The target is a RidA family protein from an unclassified Micromonospora: MTITRANPEGLHSTPGYHHVTVVPAGRTAHLAGQCPLDADGTLVGADDVDAQVDQIARNALAALRSVGAGPEHVVRTVIYVVSTDQAVLAQVWRRLLASPLAAAFTTASTLLGVAQLGFTGQLVEVDVTAALPEVP

The starting design is an 85-residue minibinder: SEELLKLAEDAIDQIEELLDEVDKAGNPKLDETREILEIMLEIAEKYRDEIKNGEVPDEKEFAVFIKYHDKRIDELADFIEENSQ

This is the structural model for those sequences.
């Protein structure tokens, strides 16, 4: 069982993600959108997008770990950023690529700006889908 | 604990060594690598500071951080070597 990630000829160069990710048949984990809240539900990093990204990375890794997965098993991401400024979107992308979650962003990924997210003060949210390894 | 602090400080040292190698290479292809390393340094410094302040991270969380830090350092070191004189 092998996840493949490819950039076919004729498509533009990418900043780390792959255009196509192919997943063999098997179990899939769909994470709820990961938010920058601590275990008590308190926002981490009010007005600090970098702190919010860091908390999301911690939360996503914990969620993946709960099902025996790591960032290398991620096959799809969507990154939502509350901003109309593309520089902020790029800032979020770069921080995710530097985080312990970085391998997750080599897969098929979407990055977009949105008007709002669901929690007060929330600036970032990340959807993650993973293809689970076989149980040994 | 003292062992967690040592691991965080070792991670910082590894990142700083690679930043020095990027500086020595002087290759524009490493500009994005430098940015990644600078952010990795900020993240590692946050863990070190939390540990110093008695805000010790969850042991499983920290183990995951070290695991993926080590993998990431290996990957970046290879890339820097490939793009150095």
């Amino acid at each position: 069982m092998t996840i493949t990630r490819a950039n076919p000829e004729g498509l533009h160069s990418t900043p780390g993600y792959h255009h196509v990710t192919v997943v063999p048949a098997g179990r899939t984990a769909h994470l709820a959108g990961q938010c920058p809240l601590d275990a008590d539900g308190t926002l981490v990093g009010a007005d600090d997008v970098d702190a919010q990204v860091d908390q999301i990375a911690r939360n996503a890794l914990a969620a993946l770990r709960s099902v025996g997965a790591g960032p290398e098993h991620v096959v799809r991401t969507v990154i939502y950023v509350v901003s109309t400024d593309q520089a902020v979107l790029a800032q979020v992308w770069r921080r995710l690529l530097a985080s312990p979650l970085a391998a997750a962003f080599t897969t098929a990924s979407t990055l977009l700006g949105v008007a709002q997210l669901g929690f007060t003060g929330q600036l970032v949210e990340v959807d993650v889908t993973a293809a689970l390894p076989e149980v040994p | 604990s003292e062992e967690l602090l040592k691991l965080a400080e070792d991670a910082i040292d590894q990142i700083e060594e690679l930043l020095d190698e990027v500086d020595k290479a002087g290759n524009p292809k490493l500009d994005e690598t430098r940015e990644i390393l600078e952010i990795m340094l900020e993240i590692a410094e946050k863990y070190r500071d939390e540990i110093k302040n008695g805000e010790v991270p969850d042991e499983k969380e920290f183990a995951v951080f070290i695991k993926y830090h080590d993998k990431r350092i290996d990957e970046l070191a290879d890339f820097i070597e490939e793009n150095s004189q």

The site on the target is largely helical. Leu61, Pro71, Leu97, Ala98 and Pro100 offer nonpolar surface, among the basic side chains of Arg58, Arg65, Arg94 and Arg95 and the acidic ones of Asp48, Asp50, Asp54 and Glu72. The binder meets this site with its second and third helices. Every structure and binding outcome described here is computed, and none is measured.

## Candidate 1: M40D

M40D is predicted to be severely damaging. In the starting design, the binder's Met40, on helix 2, rests against the target's Ala98. With aspartate there, no reliable bound arrangement emerges, so the new contacts cannot be read. A short, charged side chain probably cannot supply the nonpolar packing of methionine, and it may be costly to withdraw from water. The starting design remains the running best.

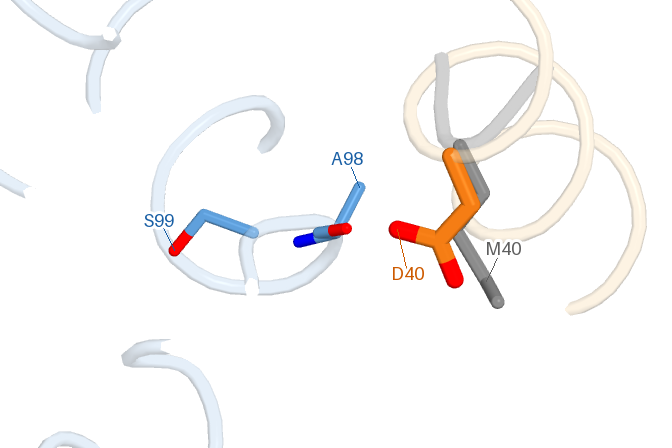
M40D near the target's Ala98 and Ser99, with the variant laid onto the earlier pose; in all close-ups the old side chain is gray, the new one orange and target residues blue. The close-ups each come from a single predicted structure, whose polar contacts are dashed; the text follows the consensus of the predictions, so the two can differ.

## Candidate 2: V64I

With V64I, predicted binding is reduced. The binder's Val64, on helix 3, lies against the target's Leu61 and Arg65, and isoleucine touches the same residues. The extra carbon may fit less comfortably, but the contacts themselves do not explain the loss. Valine stays.

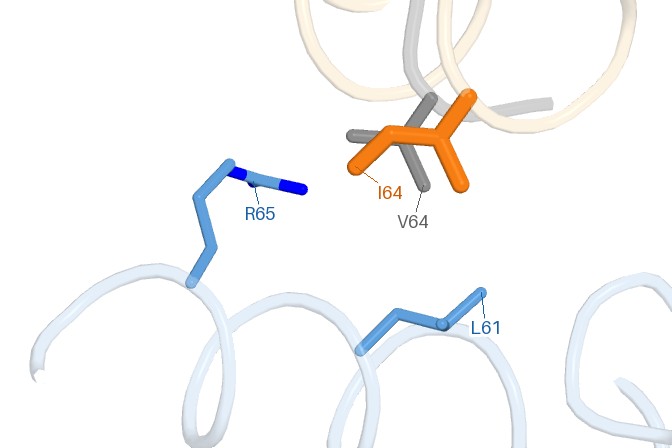
V64I beside the target's Leu61 and Arg65.

## Candidate 3: K46R

K46R raises predicted affinity. The binder's Lys46, on helix 2, forms a salt bridge with the target's Asp54 while lying near the like-charged Arg95. Arginine keeps both relationships and also packs against the target's Ala51. Elsewhere, the binder's Lys60 comes to rest on the target's Arg65, and its Ile36 leaves Ala98. The broad guanidinium group may suit this acidic patch better than lysine's amine, although the gain could also come from the small rearrangement. This candidate becomes the running best.

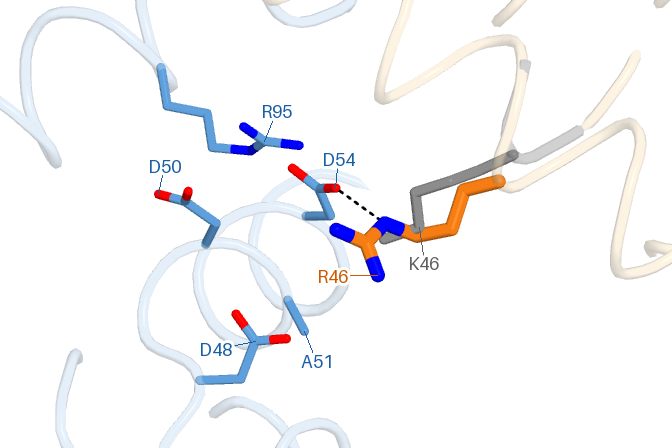
K46R among the target's Asp48, Asp50, Ala51, Asp54 and Arg95.

## Candidate 4: M40A

The M40A candidate ranks far lower. In the running best, the binder's Met40 only grazes the target's Ala98, and alanine does likewise, while the binder's Ile36 regains its contact with Ala98. These contacts do not account for so large a drop. Since aspartate and alanine both fare badly, charge cannot be the whole explanation. The long nonpolar side chain may fill space that supports the binder's helices in their docked arrangement. Met40 is retained.

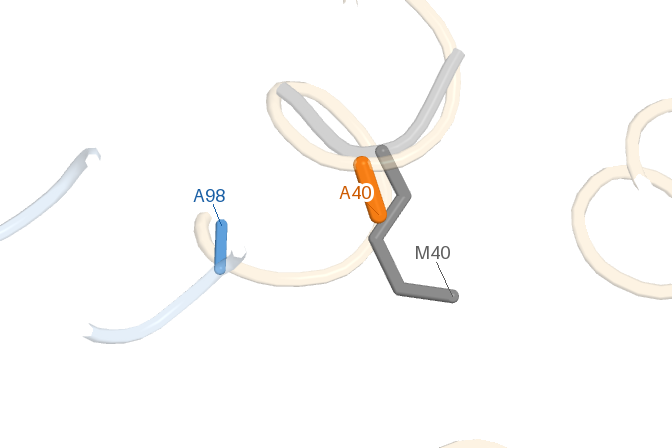
M40A next to the target's Ala98.

## Candidate 5: Y68F

Y68F leaves predicted binding essentially unchanged. The binder's Tyr68, on helix 3, packs against the target's Pro71 and Pro100 and makes a hydrogen bond to Glu72. Phenylalanine, lacking the hydroxyl, gives up that bond and lies against Ala98, Ser99 and Pro100. Both rings find Pro100, which suggests that aromatic packing can serve here without the polar tip. With no clear gain, the running best keeps tyrosine.

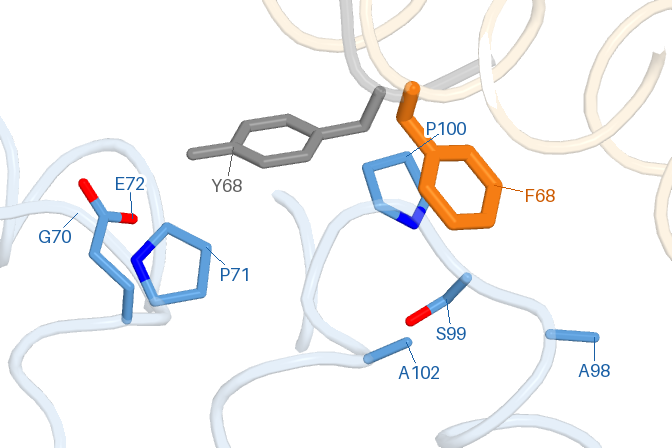
Y68F with the target's Gly70 to Glu72, Ala98 to Pro100, and Ala102.

## Candidate 6: K60E

K60E makes the design less likely to bind, by the model. The binder's Lys60 packs against the target's Arg65. Glutamate preserves that packing and adds a salt bridge to the same arginine, so the contacts alone would suggest a gain. Exposed ion pairs often contribute little, however, because water already solvates both partners well. The charge reversal might also unsettle an already acidic binder. The mutation is not kept.

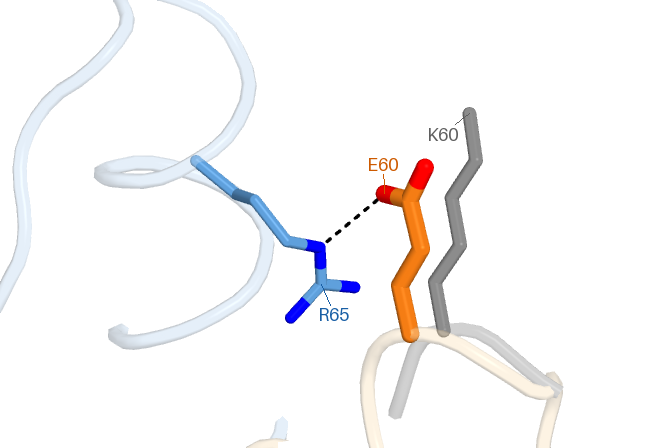
K60E beside the target's Arg65.

## Candidate 7: F65M

Predicted binding is improved by F65M. The binder's Phe65, on helix 3, makes only glancing contact with the target's Pro100, whereas methionine packs against Arg58, Leu61 and Pro100 together. A flexible, unbranched side chain can plausibly follow a contour that a rigid ring cannot, reaching the nonpolar stem of the arginine as well as the leucine and proline.

The rest of the interface adjusts. The binder's Ile36 gains packing on the target's Arg94 and Ala98, and its Ile43 trades Ser99 for Arg95. On helix 3, Lys60 and Glu61 stop packing on the target's Arg65 and Arg58, respectively. The running best is now K46R/F65M.

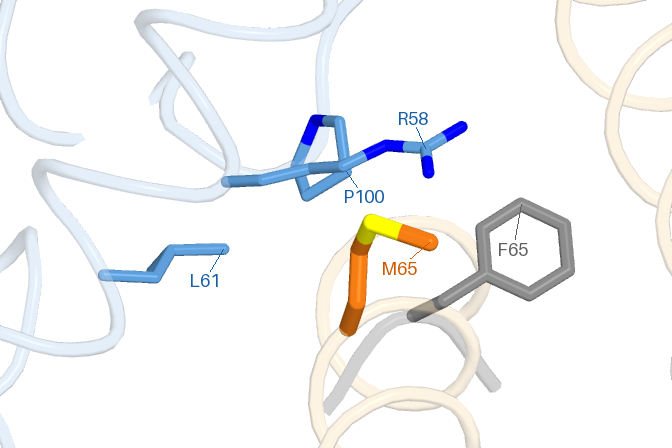
F65M with the target's Arg58, Leu61 and Pro100.

## Candidate 8: I80V

I80V is predicted to be tolerated. Position 80 lies near the end of the binder's helix 3, and neither isoleucine nor valine makes lasting contact with the target. Removing a carbon this far from the interface appears to matter little, and the running best stands.

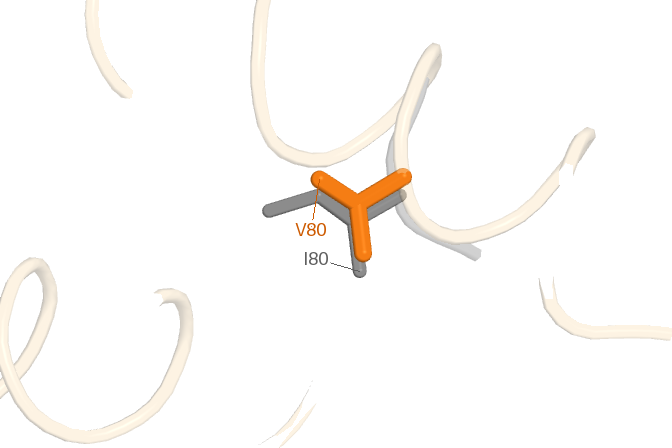
I80V, with no target residue close enough to be drawn.

## Candidate 9: I43T

With I43T, predicted affinity holds about level. The binder's Ile43, on helix 2, packs against the target's Arg95 and Ala98, while the smaller, more polar threonine only brushes Arg95. The binder also loses the packing of Ile36 on the target's Arg94 and the salt bridge that Arg46 by now makes with Asp48. On the other hand, its Glu42 no longer lies near the target's like-charged Asp50. These changes may offset one another, or close packing at position 43 may contribute little. Isoleucine remains.

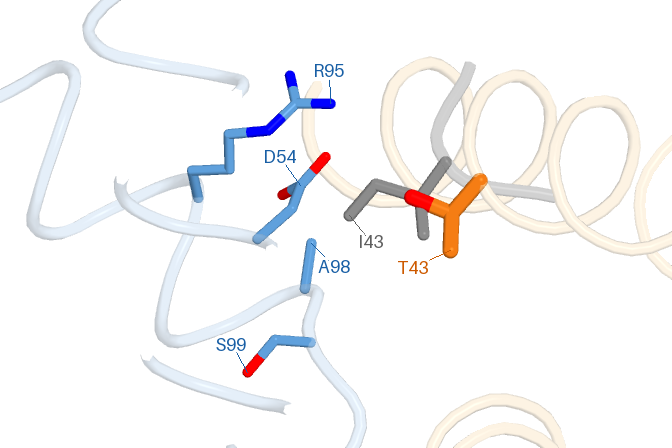
I43T near the target's Asp54, Arg95, Ala98 and Ser99.

## Candidate 10: E50Q

E50Q is predicted to be damaging. The binder's Glu50, on helix 2, forms a salt bridge with the target's Arg58. Glutamine is similar in size but uncharged, and it holds no steady contact with the target. The binder's Glu61 takes up packing and a salt bridge with Arg58, and its Tyr47 reaches Pro100, while its Arg46 loses the bridge to Asp48. The new contacts apparently do not compensate, which suggests that the negative charge is useful specifically at position 50. Glu50 is kept.

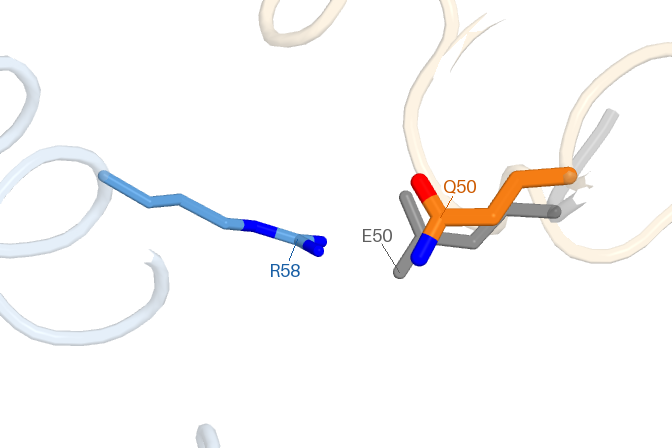
E50Q beside the target's Arg58.

## Candidate 11: H69F

H69F is predicted to be advantageous. The binder's His69, on helix 3, hydrogen-bonds to the backbone of the target's Ala98 and packs against Ser99 and Pro100. Phenylalanine retains only the packing on Pro100. Elsewhere, the binder's Glu42 moves clear of the target's Asp50, which may ease some repulsion.

Aromatic rings stack well on proline, and phenylalanine is easier to remove from water than histidine. A better-matched nonpolar contact may therefore outweigh the lost hydrogen bond. The mutation is carried forward, making K46R/F65M/H69F the running best.

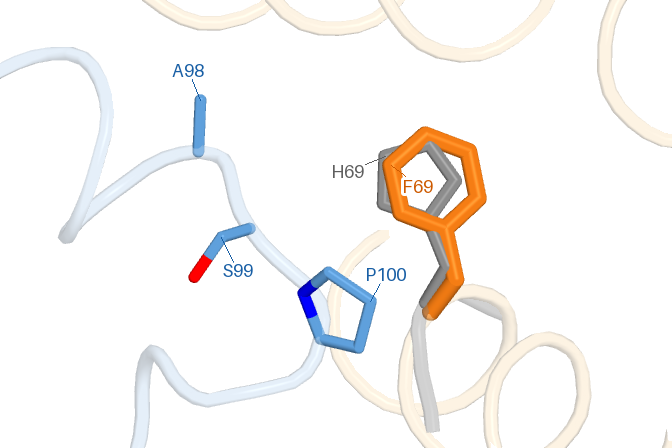
H69F with the target's Ala98, Ser99 and Pro100.

## Candidate 12: R46G

The R46G candidate ranks about the same as the running best. The binder's Arg46 bridges to the target's Asp48 but also lies near Arg95. Glycine has no steady target contact, so attraction and repulsion disappear together and may roughly cancel. The binder's Glu42 also returns to the vicinity of the target's Asp50. Although arginine ranks above lysine in the earlier comparison, its salt bridge appears dispensable in this setting. Arg46 stays, since glycine offers no gain.

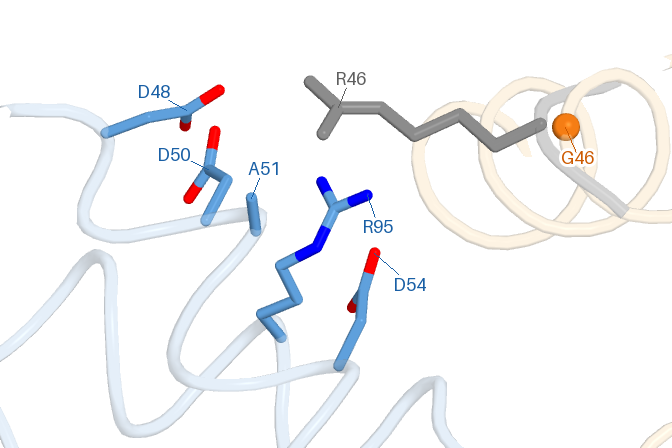
R46G among the target's Asp48, Asp50, Ala51, Asp54 and Arg95.

## Candidate 13: R72L

Predicted binding is little changed by R72L. The binder's Arg72, on helix 3, hydrogen-bonds to the backbone of the target's Leu97 and packs against Ala102. Leucine cannot make that bond, but it keeps the Ala102 contact and adds one with Ala98. Nonpolar packing seems to be a fair exchange for the polar interaction. The running best is unaltered.

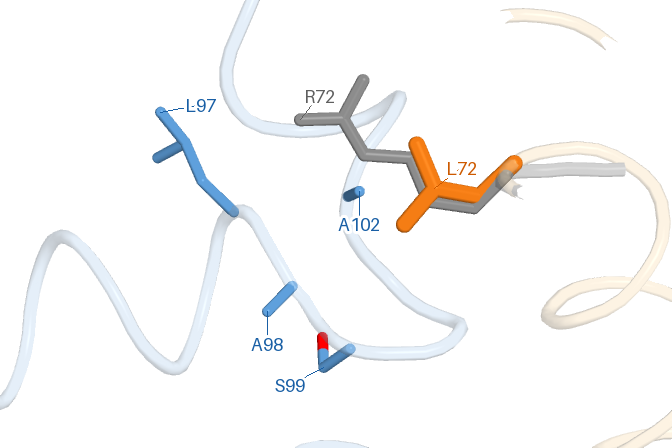
R72L near the target's Leu97, Ala98, Ser99 and Ala102.

## Candidate 14: F69A

Predicted affinity falls with F69A. The binder's Phe69 lies against the target's Pro100, which alanine scarcely reaches. A salt bridge gained between the binder's Arg46 and the target's Asp54 does not make up the difference. Taken with the histidine comparison, this suggests that position 69 benefits from a side chain that is both nonpolar and large enough to cover the proline. Phenylalanine is retained.

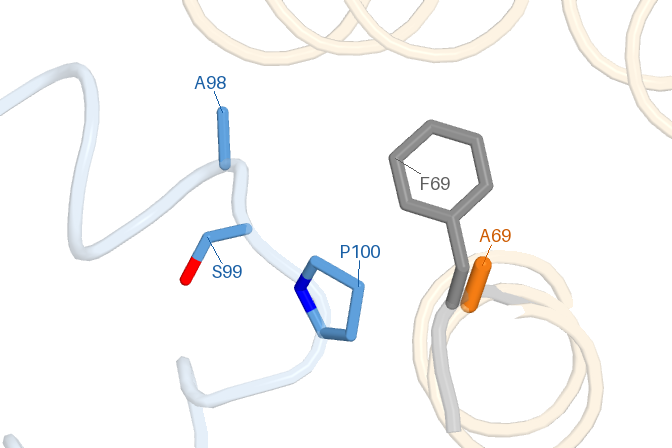
F69A with the target's Ala98, Ser99 and Pro100.

## Candidate 15: I43R

I43R ranks lower than the running best. The binder's Ile43 packs against the target's Arg95 and Ala98. Arginine instead packs and forms a salt bridge with Asp54, which brings its charge close to the target's Arg58 and Arg95. The binder's Arg46 loses its bridge to Asp48, and its Ile36 gains contact with Leu97. Because threonine gives up much of the same packing without a clear penalty, repulsion from the neighboring arginines or excess bulk is the likelier cause. The mutation is set aside.

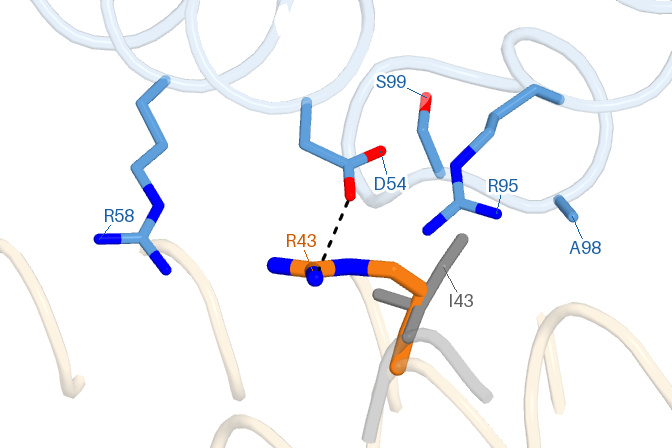
I43R among the target's Asp54, Arg58, Arg95, Ala98 and Ser99.

## Candidate 16: F62M

By the model, F62M leaves the design less likely to bind. The binder's Phe62, on helix 3, touches the target's Arg58 only lightly, and methionine makes no lasting contact. The whole pose shifts, however. On helix 2, Ile39, Met40 and Ile43 lose their packing on the target's Arg94, Ala98 and Arg95, respectively, and Glu42 approaches the like-charged Asp50. The binder's Tyr47 gains packing and a hydrogen bond with Arg58. The ring at position 62 may thus act mainly as a brace that positions the binding helices. Phe62 stays.

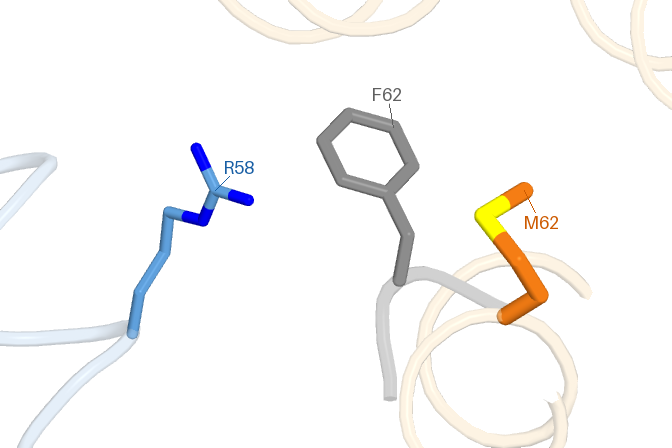
F62M near the target's Arg58.

## The resulting design

The best design overall is K46R/F65M/H69F, which ranks far higher than the start and has a confidently predicted interface.

Its sequence is: SEELLKLAEDAIDQIEELLDEVDKAGNPKLDETREILEIMLEIAERYRDEIKNGEVPDEKEFAVMIKYFDKRIDELADFIEENSQ

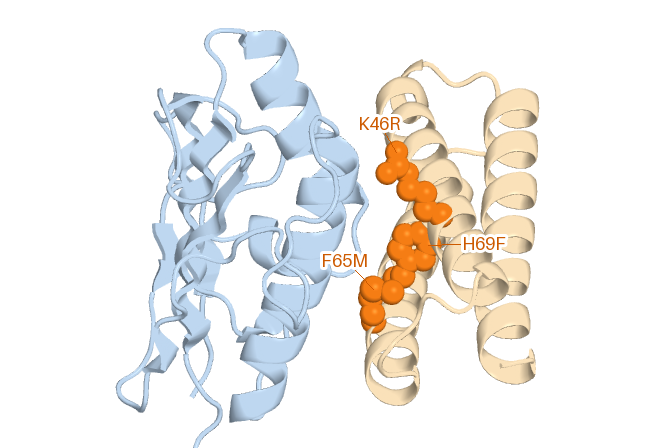
The whole final complex, with the target pale blue, the binder pale orange and the side chains that differ from the start as orange spheres.

## What this target wants from a binder

The predictions favor well-fitted nonpolar packing around the target's Leu61, Ala98 and Pro100. On the binder's helix 3, this means flexible methionine at 65, phenylalanine at 69, either tyrosine or phenylalanine at 68, and valine in preference to isoleucine at 64. On helix 2, Ile36, Ile39, Met40 and Ile43 cover the target's Arg94, Arg95 and Ala98. Met40 and Phe62 appear to matter more than their modest contacts suggest, perhaps as structural supports.

Around this core, acidic binder residues meet the target's arginines: Glu35 with Arg94, Glu42 with Arg95, Glu50 with Arg58 and Glu61 with Arg65. Only Glu50 is tested directly, and the predictions favor keeping its charge. There is more latitude at binder positions 46, 72 and 80, and position 43 accepts threonine.

The changes to avoid, by the model, are a short side chain at 40 or 69, methionine at 62, glutamate at 60, and arginine at 43, where it lies close to the target's own positive charges. At this site, an added salt bridge is no assurance of better predicted binding, and a hydrogen bond can often be exchanged for suitable nonpolar contact.